# Designing a nanobody against a bacterial histidine kinase domain

The target is a bacterial protein containing a signal transduction histidine kinase dimerisation/phosphoacceptor domain.

Target sequence: MARSFSVEDLLARRPMDESPERHALFHRLNNQLGIILAHAELLEAKVPDAMNRARAGQIVASALEAMTTAKEIRRATDSPAQSQ

Starting nanobody, numbered sequentially along the chain: QVQLQESGGGLVQAGGSLRLSCAASGSFLRYLPRGWYRQAPGKEREFVATIDFGGDAYYADSVKGRFTISRDNAKNTVYLQMNSLKPEDTAVYYCAVSLGGDVGDTGSIDYWGQGTQVTVSS

The predicted pose of the binder on its target:
């Protein structure tokens, strides 16, 4: 949906596959995952014990996968035709 | 060791444009929201804009439609494109990061850049 934004567009309900509440929740989830990623990556860089460094690395990898999954869920709920 | 380095400030005539950059050291910062604040002489720092890791941007009402924030995660750099500048935009502009992810409140900011001066003449 490519058009100029207006007050009417902002106040009107978004297309059926996107609501302001779901958009805000996905934004919040992505922000929370970003915080997890930042701190886990920092731990991975600073922890001297090899086992705990590997655990931090797994947290980074899993959080990146969670962000990808969240994007897939958002895309599936934002599109009225998930197939086509 | 975290360092935020702003650049791109200067003197510009009203109606003109400037592009500010905020380069960050520390790769982990690319996952956190980055914000811009500004401080005019005798005033408190005020929120200008923020962009999160996913590219969602938020703006103060006073700059909405004129300023655009963007990020290049590969360079760990955030930009502020300032168009249609007005004399009231004159301020020192600061880059900001919160380790807790809340860049909308000055009390939550963990790191500030040194600032870059923007002066808009009439």
């Amino acid at each position: 949906m490519a058009r100029s934004f207006s007050v009417e567009d902002l106040l009107a309900r978004r297309p059926m596959d996107e609501s302001p509440e779901r958009h805000a929740l996905f934004h919040r989830l992505n922000n929370q995952l970003g915080i997890i990623l930042a701190h886990a990556e920092l731990l991975e860089a600073k922890v001297p014990d090899a086992m705990n460094r590997a655990r931090a690395g797994q947290i980074v990898a899993s959080a990146l996968e969670a962000m990808t999954t969240a994007k897939e869920i958002r895309r599936a709920t934002d599109s009225p035709a998930q197939s086509q | 060791q975290v360092q935020l380095q702003e650049s791109g400030g200067g003197l510009v005539q009203a109606g003109g444009s400037l592009r500010l950059s905020c380069a960050a050291s520390g790769s982990f910062l690319r996952y956190l929201p980055r914000g811009w604040y500004r401080q005019a002489p005798g005033k408190e720092r005020e929120f200008v804009a923020t962009i999160d890791f996913g590219g969602d941007a938020y703006y103060a009402d006073s700059v909405k439609g004129r300023f655009t924030i963007s990020r290049d995660n590969a360079k760990n750099t955030v930009y502020l494109q300032m168009n249609s500048l007005k004399p009231e935009d004159t301020a020192v502009y600061y880059c900001a990061v919160s380790l807790g992810g809340d860049v909308g409140d000055t009390g939550s900011i963990d790191y500030w850049g040194q600032g870059t001066q923007v002066t808009v003449s009439s």

All structures and binding outcomes here are predictions from modelled complexes, not measurements.

## Trial 1: Phe28 to Asp and Leu99 to Ser

Is complex formation favoured or disfavoured by changing the binder's Phe28 to Asp and Leu99 to Ser? Strongly disfavoured, the prediction says.

Phe28 in CDR1 rests against the target's Ala38 and Leu42, while Leu99 in CDR3 only grazes Ile35 and His39. The variant has no reliable pose. Putting a charge against a nonpolar patch is a plausible cause, though the two mutations are not separated.

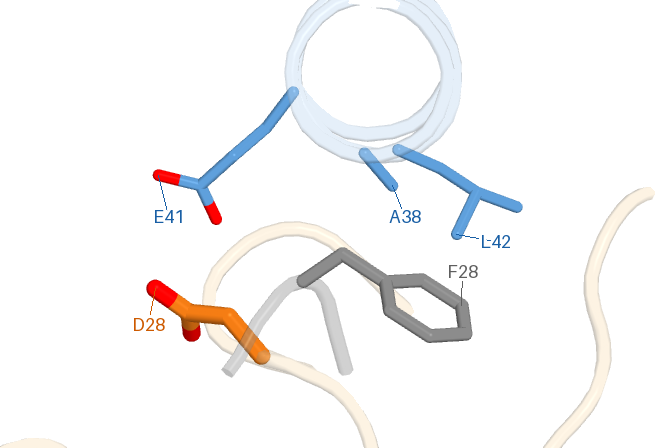
Phe28 to Asp, overlaid on the earlier pose near target Ala38, Glu41 and Leu42, with the old side chain gray, the new one orange and target residues blue. Throughout, dashed lines are the polar contacts of just the one model drawn; the description keeps to bonds found in a majority of the models.

## Trial 2: Tyr31 to Val

Is changing the binder's Tyr31 to Val worth it? Probably not; binding is predicted to fall.

This CDR1 ring lies across the target's helical Gly34, Leu37, Ala38 and Glu41. With valine, the binder's placement becomes uncertain. Glycine and alanine leave room on a helix surface that a short side chain probably cannot fill.

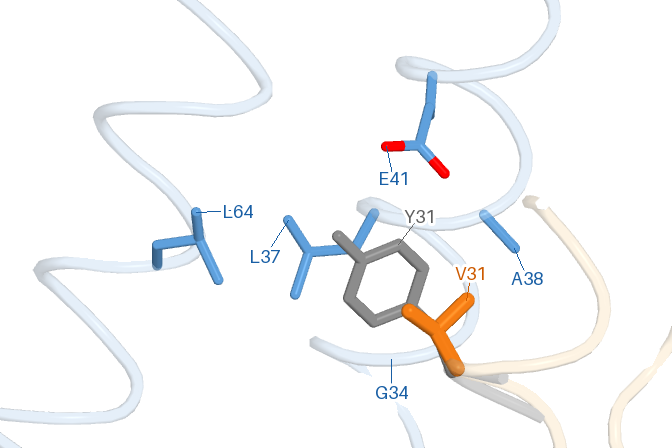
Tyr31 to Val, overlaid on the earlier pose near target Gly34, Leu37, Ala38 and Glu41.

## Trial 3: Phe53 to Tyr and Gly100 to Ala

What does changing the binder's Phe53 to Tyr and Gly100 to Ala do to affinity? It leaves predicted affinity about the same.

Either ring at CDR2 position 53 meets the target's Met67, and either residue at CDR3 position 100 just brushes Ile35. The added hydroxyl and methyl seem tolerated, but neither is kept.

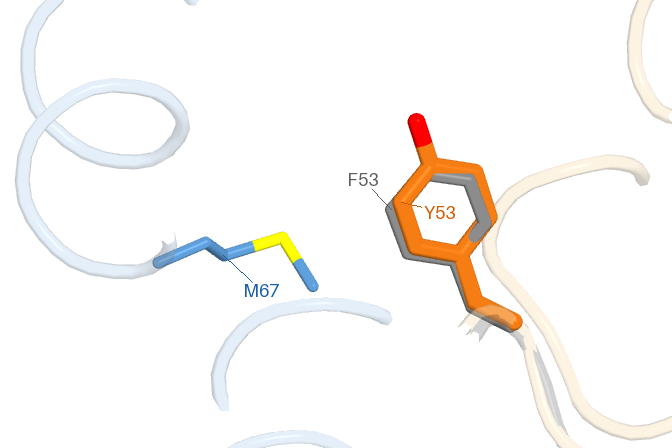
Phe53 to Tyr beside target Met67, with the old binder overlaid on the new pose.

## Trial 4: Leu32 to Pro

With Leu32 changed to Pro, does the binder become less sticky? Yes, it is predicted to be less sticky.

Leu32 in CDR1 nestles against the target's Ile35 and Ala38, whereas the variant finds no dependable pose. Proline has less reach and restricts the backbone, so it may spoil both the fit and the loop's shape.

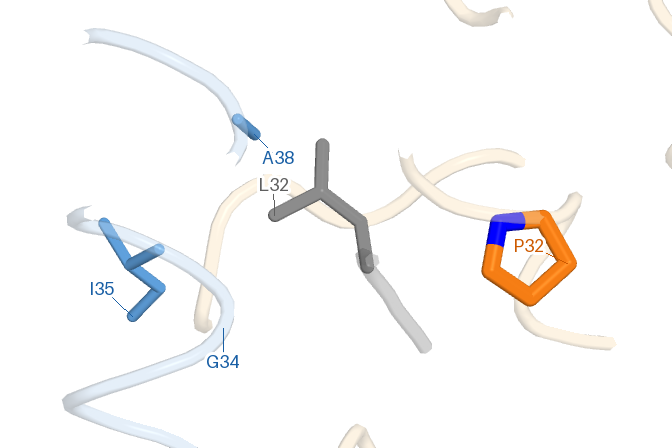
Leu32 to Pro, overlaid on the earlier pose near target Gly34, Ile35 and Ala38.

## Trial 5: Arg30 to Lys

True or false: changing the binder's Arg30 to Lys favours binding. False; predicted binding is essentially unaffected.

Arg30 in CDR1 forms a salt bridge with the target's Glu41. Lysine keeps the positive charge but makes no lasting contact, which suggests that the bridge itself is dispensable. Arginine stays.

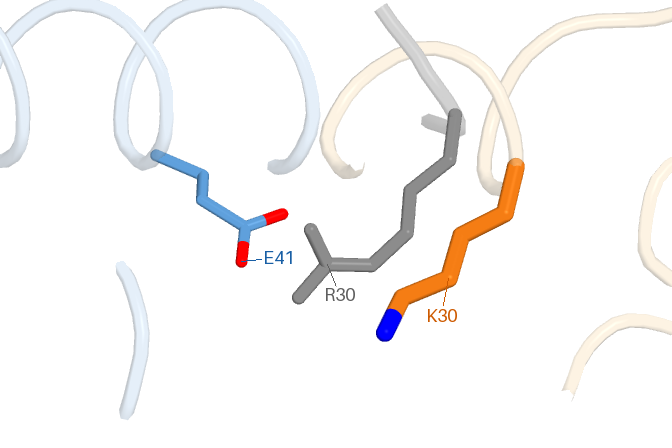
Arg30 to Lys near target Glu41.

## Trial 6: Tyr31 to Trp and Tyr58 to Phe

Do the binder mutations Tyr31 to Trp and Tyr58 to Phe favour or disfavour complex formation? They are predicted to favour it.

Trp31 keeps tyrosine's contacts with the target's Gly34, Leu37, Ala38 and Glu41, extends to Leu64 and Met67, and hydrogen-bonds to Glu41. In CDR2, Tyr58 has no persistent partner, but Phe58 settles against the target's His27. Wider aromatic coverage at either site could explain the gain. Both mutations enter the best design so far.

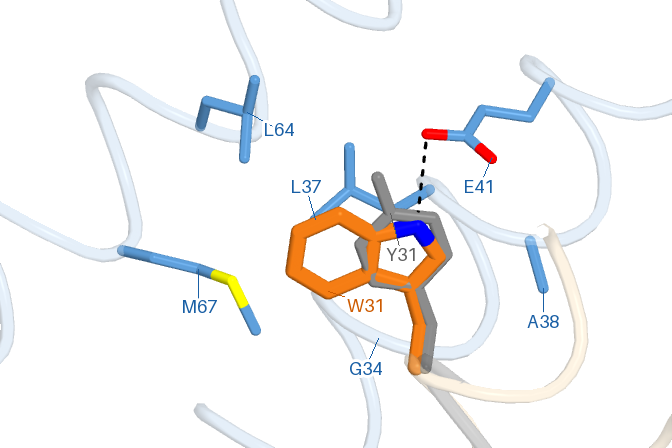
Tyr31 to Trp among target Gly34, Leu37, Ala38, Glu41, Leu64 and Met67.

## Trial 7: Ser27 to Asn and Phe28 to Leu

Is it worth changing the binder's Ser27 to Asn and Phe28 to Leu? Probably not; weaker binding is expected.

Ser27 in CDR1 now only skims the target's Glu41, while Phe28 covers Ala38 and Leu42. The variant cannot be placed with confidence. Leucine is still hydrophobic, so the patch may need a ring's broad face, although Asn27 could also be responsible.

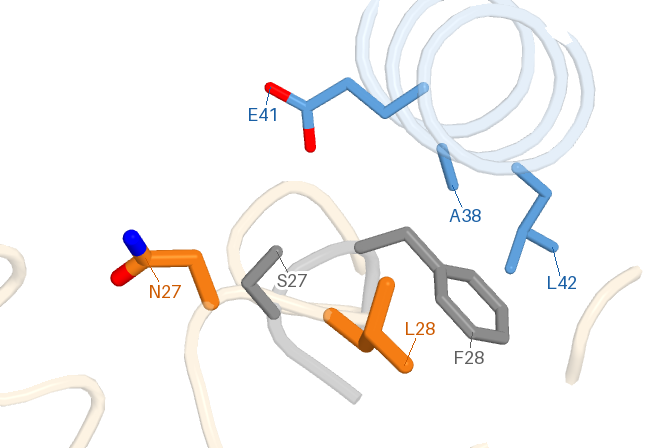
Ser27 to Asn and Phe28 to Leu near target Ala38, Glu41 and Leu42.

## Trial 8: Trp31 to Ser and Phe58 to Glu

What happens to affinity when the binder's Trp31 becomes Ser and Phe58 becomes Glu? Predicted affinity drops sharply.

The mutations remove the ring spanning the target's Gly34 to Met67 patch and the ring against His27, and no convincing pose remains. A small polar residue and an acid are unlikely to replace that packing. This agrees with the valine result at 31, though each mutation's share is unknown.

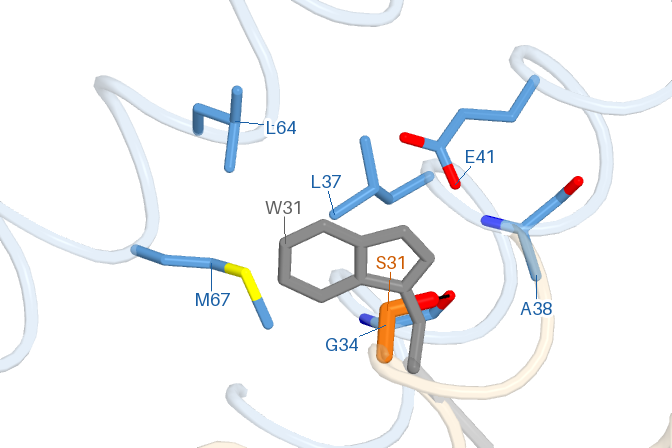
Trp31 to Ser near target Gly34, Leu37, Ala38, Glu41, Leu64 and Met67.

## Trial 9: Asp56 to Thr

Does changing Asp56 to Thr make the binder less sticky? No, it is predicted to be about equally sticky.

Asp56 in CDR2 hydrogen-bonds to the target's His27, while threonine leans against that histidine instead. One contact apparently compensates for the other, so a negative charge seems unnecessary in this design. Aspartate is retained.

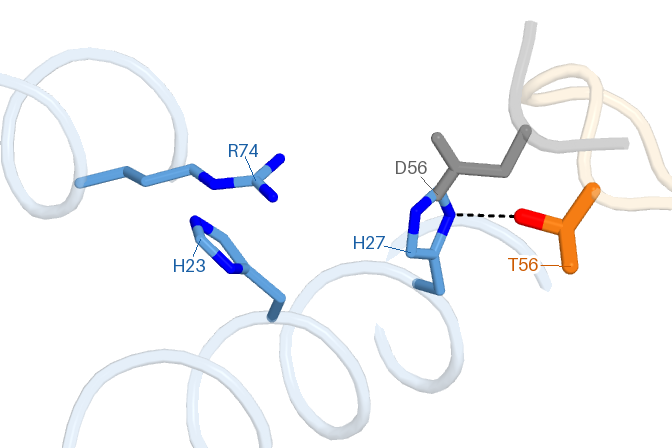
Asp56 to Thr near target His23, His27 and Arg74.

## Trial 10: Asp52 to Phe

True or false: relative to the best design so far, the binder mutation Asp52 to Phe favours binding. True, according to the prediction.

Asp52 in CDR2 touches and hydrogen-bonds to the target's His27. Phenylalanine gives up that bond but lies against both His27 and Asn31, and the binder's Asp56 gains a hydrogen bond to the target's His23. Polar side chains can offer flat faces for packing, and a ring may use them better than an acid does. Phe52 is carried forward.

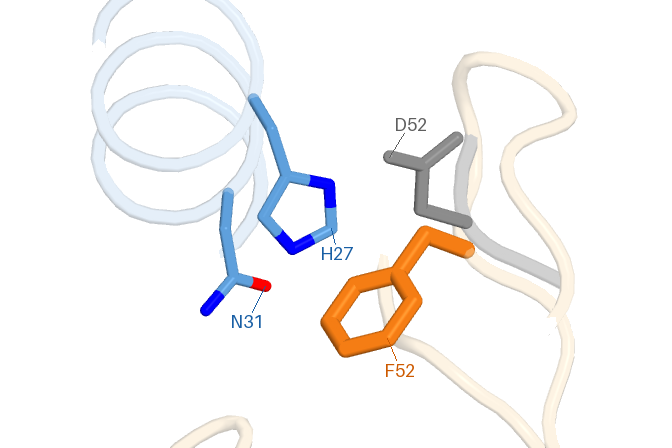
Asp52 to Phe beside target His27 and Asn31.

## Trial 11: Leu32 to Ile and Phe53 to Tyr

Is complex formation favoured or disfavoured by changing the binder's Leu32 to Ile and Phe53 to Tyr? Heavily disfavoured, in the model.

Leu32 sits on the target's Ile35 and Ala38, and Phe53 on Met67, but the variant has no trustworthy pose. Tyr53 seemed harmless in trial 3, so suspicion falls on Ile32, which is not tested alone. Branching closer to the backbone may fit poorly despite isoleucine's similar size.

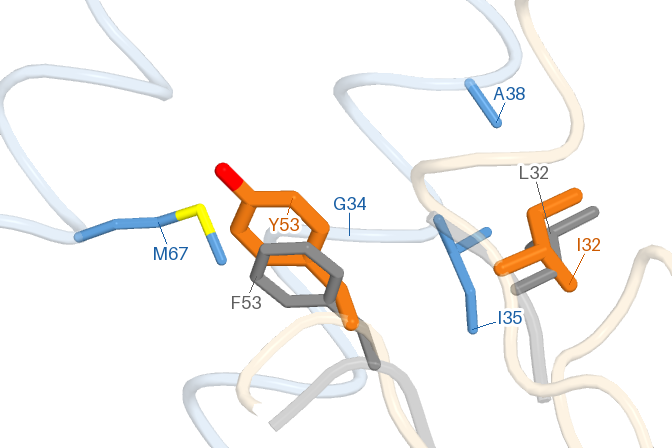
Leu32 to Ile and Phe53 to Tyr near target Gly34, Ile35, Ala38 and Met67.

## Trial 12: Phe28 to Tyr and Ala57 to Leu

Are the binder mutations Phe28 to Tyr and Ala57 to Leu worth making? Probably, yes; a gain in binding is predicted.

Tyr28 preserves the ring contact with the target's Ala38 and Leu42. In CDR2, Ala57 has no regular partner, whereas Leu57 hydrogen-bonds through its backbone to the target's Arg13. Leucine may help indirectly by positioning the loop, but the contacts do not settle which mutation matters. Both join the best design so far.

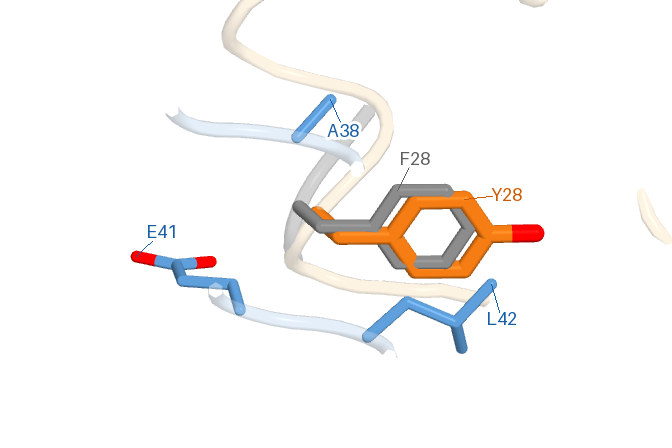
Phe28 to Tyr near target Ala38, Glu41 and Leu42, with the old binder overlaid on the new pose.

## Trial 13: Phe52 to Gln and Gly101 to His

How does affinity respond to changing the binder's Phe52 to Gln and Gly101 to His? It is predicted to fall steeply.

Phe52 by now contacts the target's Phe5 as well as His27 and Asn31, and the backbone of Gly101 in CDR3 hydrogen-bonds to Asn31. The variant's pose is unresolved. Glutamine lacks the aromatic face, and histidine may crowd a close backbone approach; either could account for the loss.

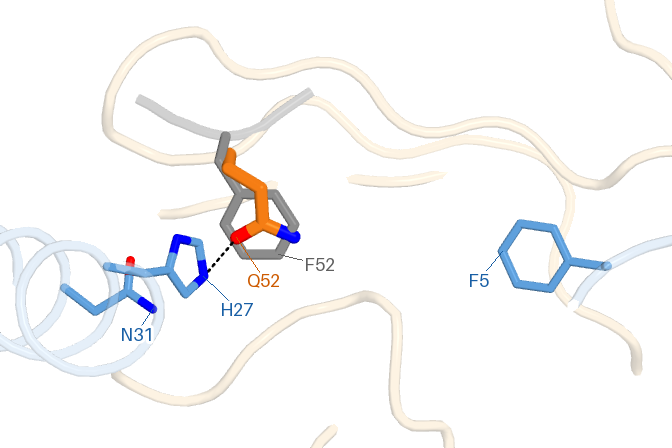
Phe52 to Gln near target Phe5, His27 and Asn31.

## Trial 14: Phe52 to Tyr and Phe53 to Tyr

With both Phe52 and Phe53 changed to Tyr, is the binder less sticky? No, its predicted stickiness hardly changes.

Tyr52 still meets the target's Phe5, His27 and Asn31, and Tyr53 still meets Met67. The rings seem to do the work, with room for hydroxyls but no benefit from them. Both phenylalanines stay.

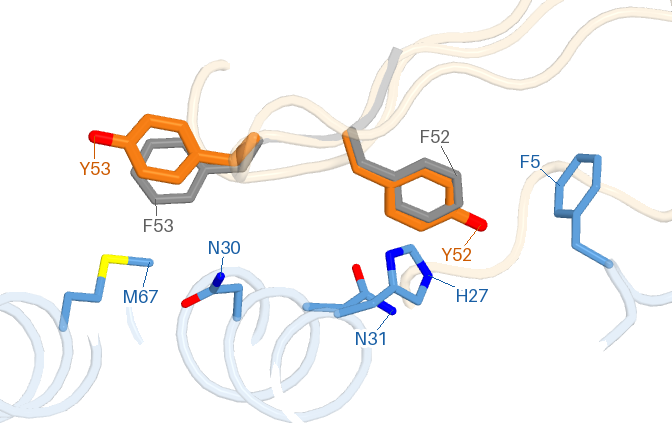
Phe52 to Tyr and Phe53 to Tyr near target Phe5, His27, Asn31 and Met67.

## Trial 15: Pro33 to Tyr and Thr50 to Asn

True or false: changing the binder's Pro33 to Tyr and Thr50 to Asn favours binding. False; predicted binding is far weaker.

Pro33 in CDR1 lightly touches the target's Asn31, and Thr50 in CDR2 rests on Phe5. No credible pose emerges for the variant. Replacing proline with a bulky ring may reshape CDR1, while asparagine may fit Phe5 less well than threonine does.

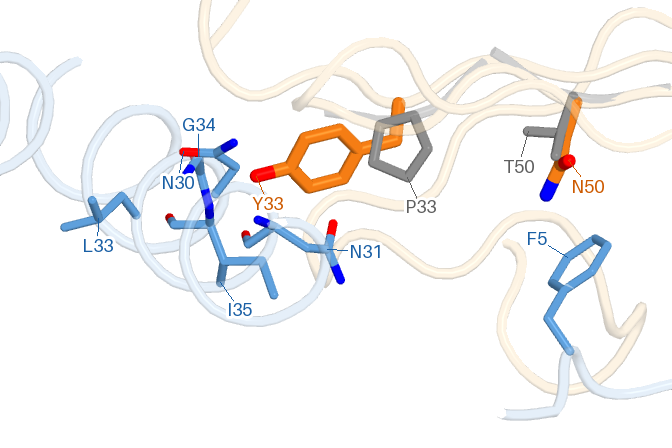
Pro33 to Tyr and Thr50 to Asn, overlaid on the earlier pose near target Phe5, Asn31 and Gly34.

## Trial 16: Arg30 to Glu and Asp56 to Asn

Do the binder mutations Arg30 to Glu and Asp56 to Asn favour or disfavour complex formation? They are predicted to disfavour it greatly.

Arg30 pairs with the target's Glu41, and Asp56 hydrogen-bonds to His23 and His27. The variant lacks a well-defined pose. Since Lys30 and Thr56 were each tolerated, repulsion between Glu30 and Glu41 is a reasonable guess. However, Asp56 has gained its His23 bond since trial 9 and may now matter more.

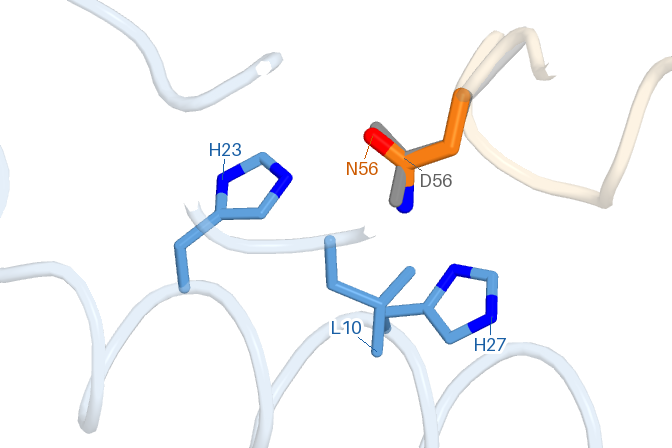
Asp56 to Asn, overlaid on the earlier pose near target Leu10, His23 and His27.

## Trial 17: Leu32 to Phe and Thr50 to Ile

Is it worth changing the binder's Leu32 to Phe and Thr50 to Ile? Probably not; a large loss of binding is predicted.

Leu32 fits against the target's Ile35 and Ala38, and Thr50 against Phe5. With larger hydrophobic side chains at both, the pose becomes unreliable. Crowding at either is possible, and the proline and isoleucine variants also suggest that position 32 is particular about shape.

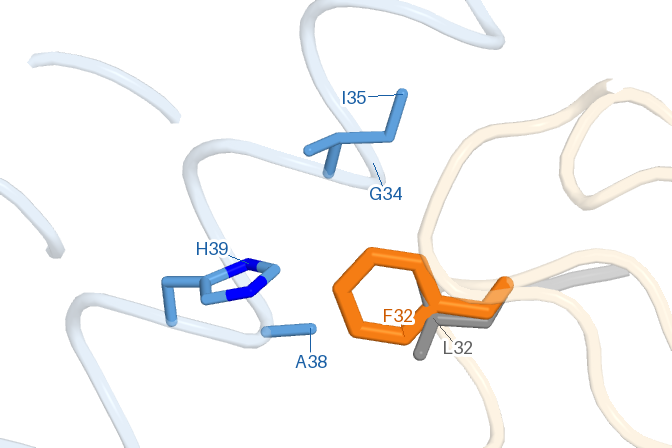
Leu32 to Phe, overlaid on the earlier pose near target Gly34, Ile35, Ala38 and His39.

## The final design

The best design overall comes from trial 12 and carries Phe28 to Tyr, Tyr31 to Trp, Asp52 to Phe, Ala57 to Leu and Tyr58 to Phe. It is predicted to bind far better than the starting nanobody, with moderate confidence in the modelled interface.

Final sequence: QVQLQESGGGLVQAGGSLRLSCAASGSYLRWLPRGWYRQAPGKEREFVATIFFGGDLFYADSVKGRFTISRDNAKNTVYLQMNSLKPEDTAVYYCAVSLGGDVGDTGSIDYWGQGTQVTVSS

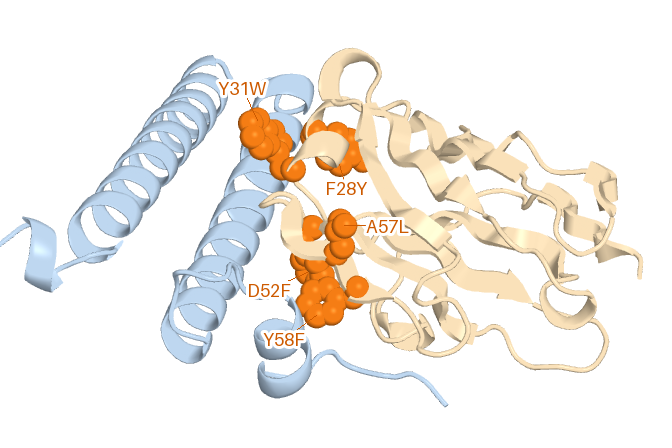
The whole final complex, with the target pale blue, the binder pale orange and side chains that differ from the start as orange spheres.

## What this target wants from a binder

In CDR1, the predictions favour an aromatic ring at 28 over the target's Ala38 and Leu42, a large ring such as Trp31 across Gly34, Leu37, Ala38 and Leu64, and Leu32 against Ile35 and Ala38. Arginine or lysine suits position 30, near the target's Glu41.

In CDR2, they favour Phe or Tyr at 52, against the target's Phe5, His27 and Asn31, and at 53, against Met67. The favoured design also lays Phe58 on the target's Phe5, Asp9, Leu10 and His27, and Thr50 on Phe5. Hydrogen bonds run from Asp56 to the target's His23 and His27, from the Leu57 backbone to Arg13, and from the Gly101 backbone to Asn31.

The predictions argue against shrinking the ring at 31 or putting proline at 32. With less certainty, because these mutations come in pairs, they also discourage other replacements for Leu32, non-aromatic residues at 28, 52 or 58, an acid at 30, and changes to Pro33, Thr50 or Gly101.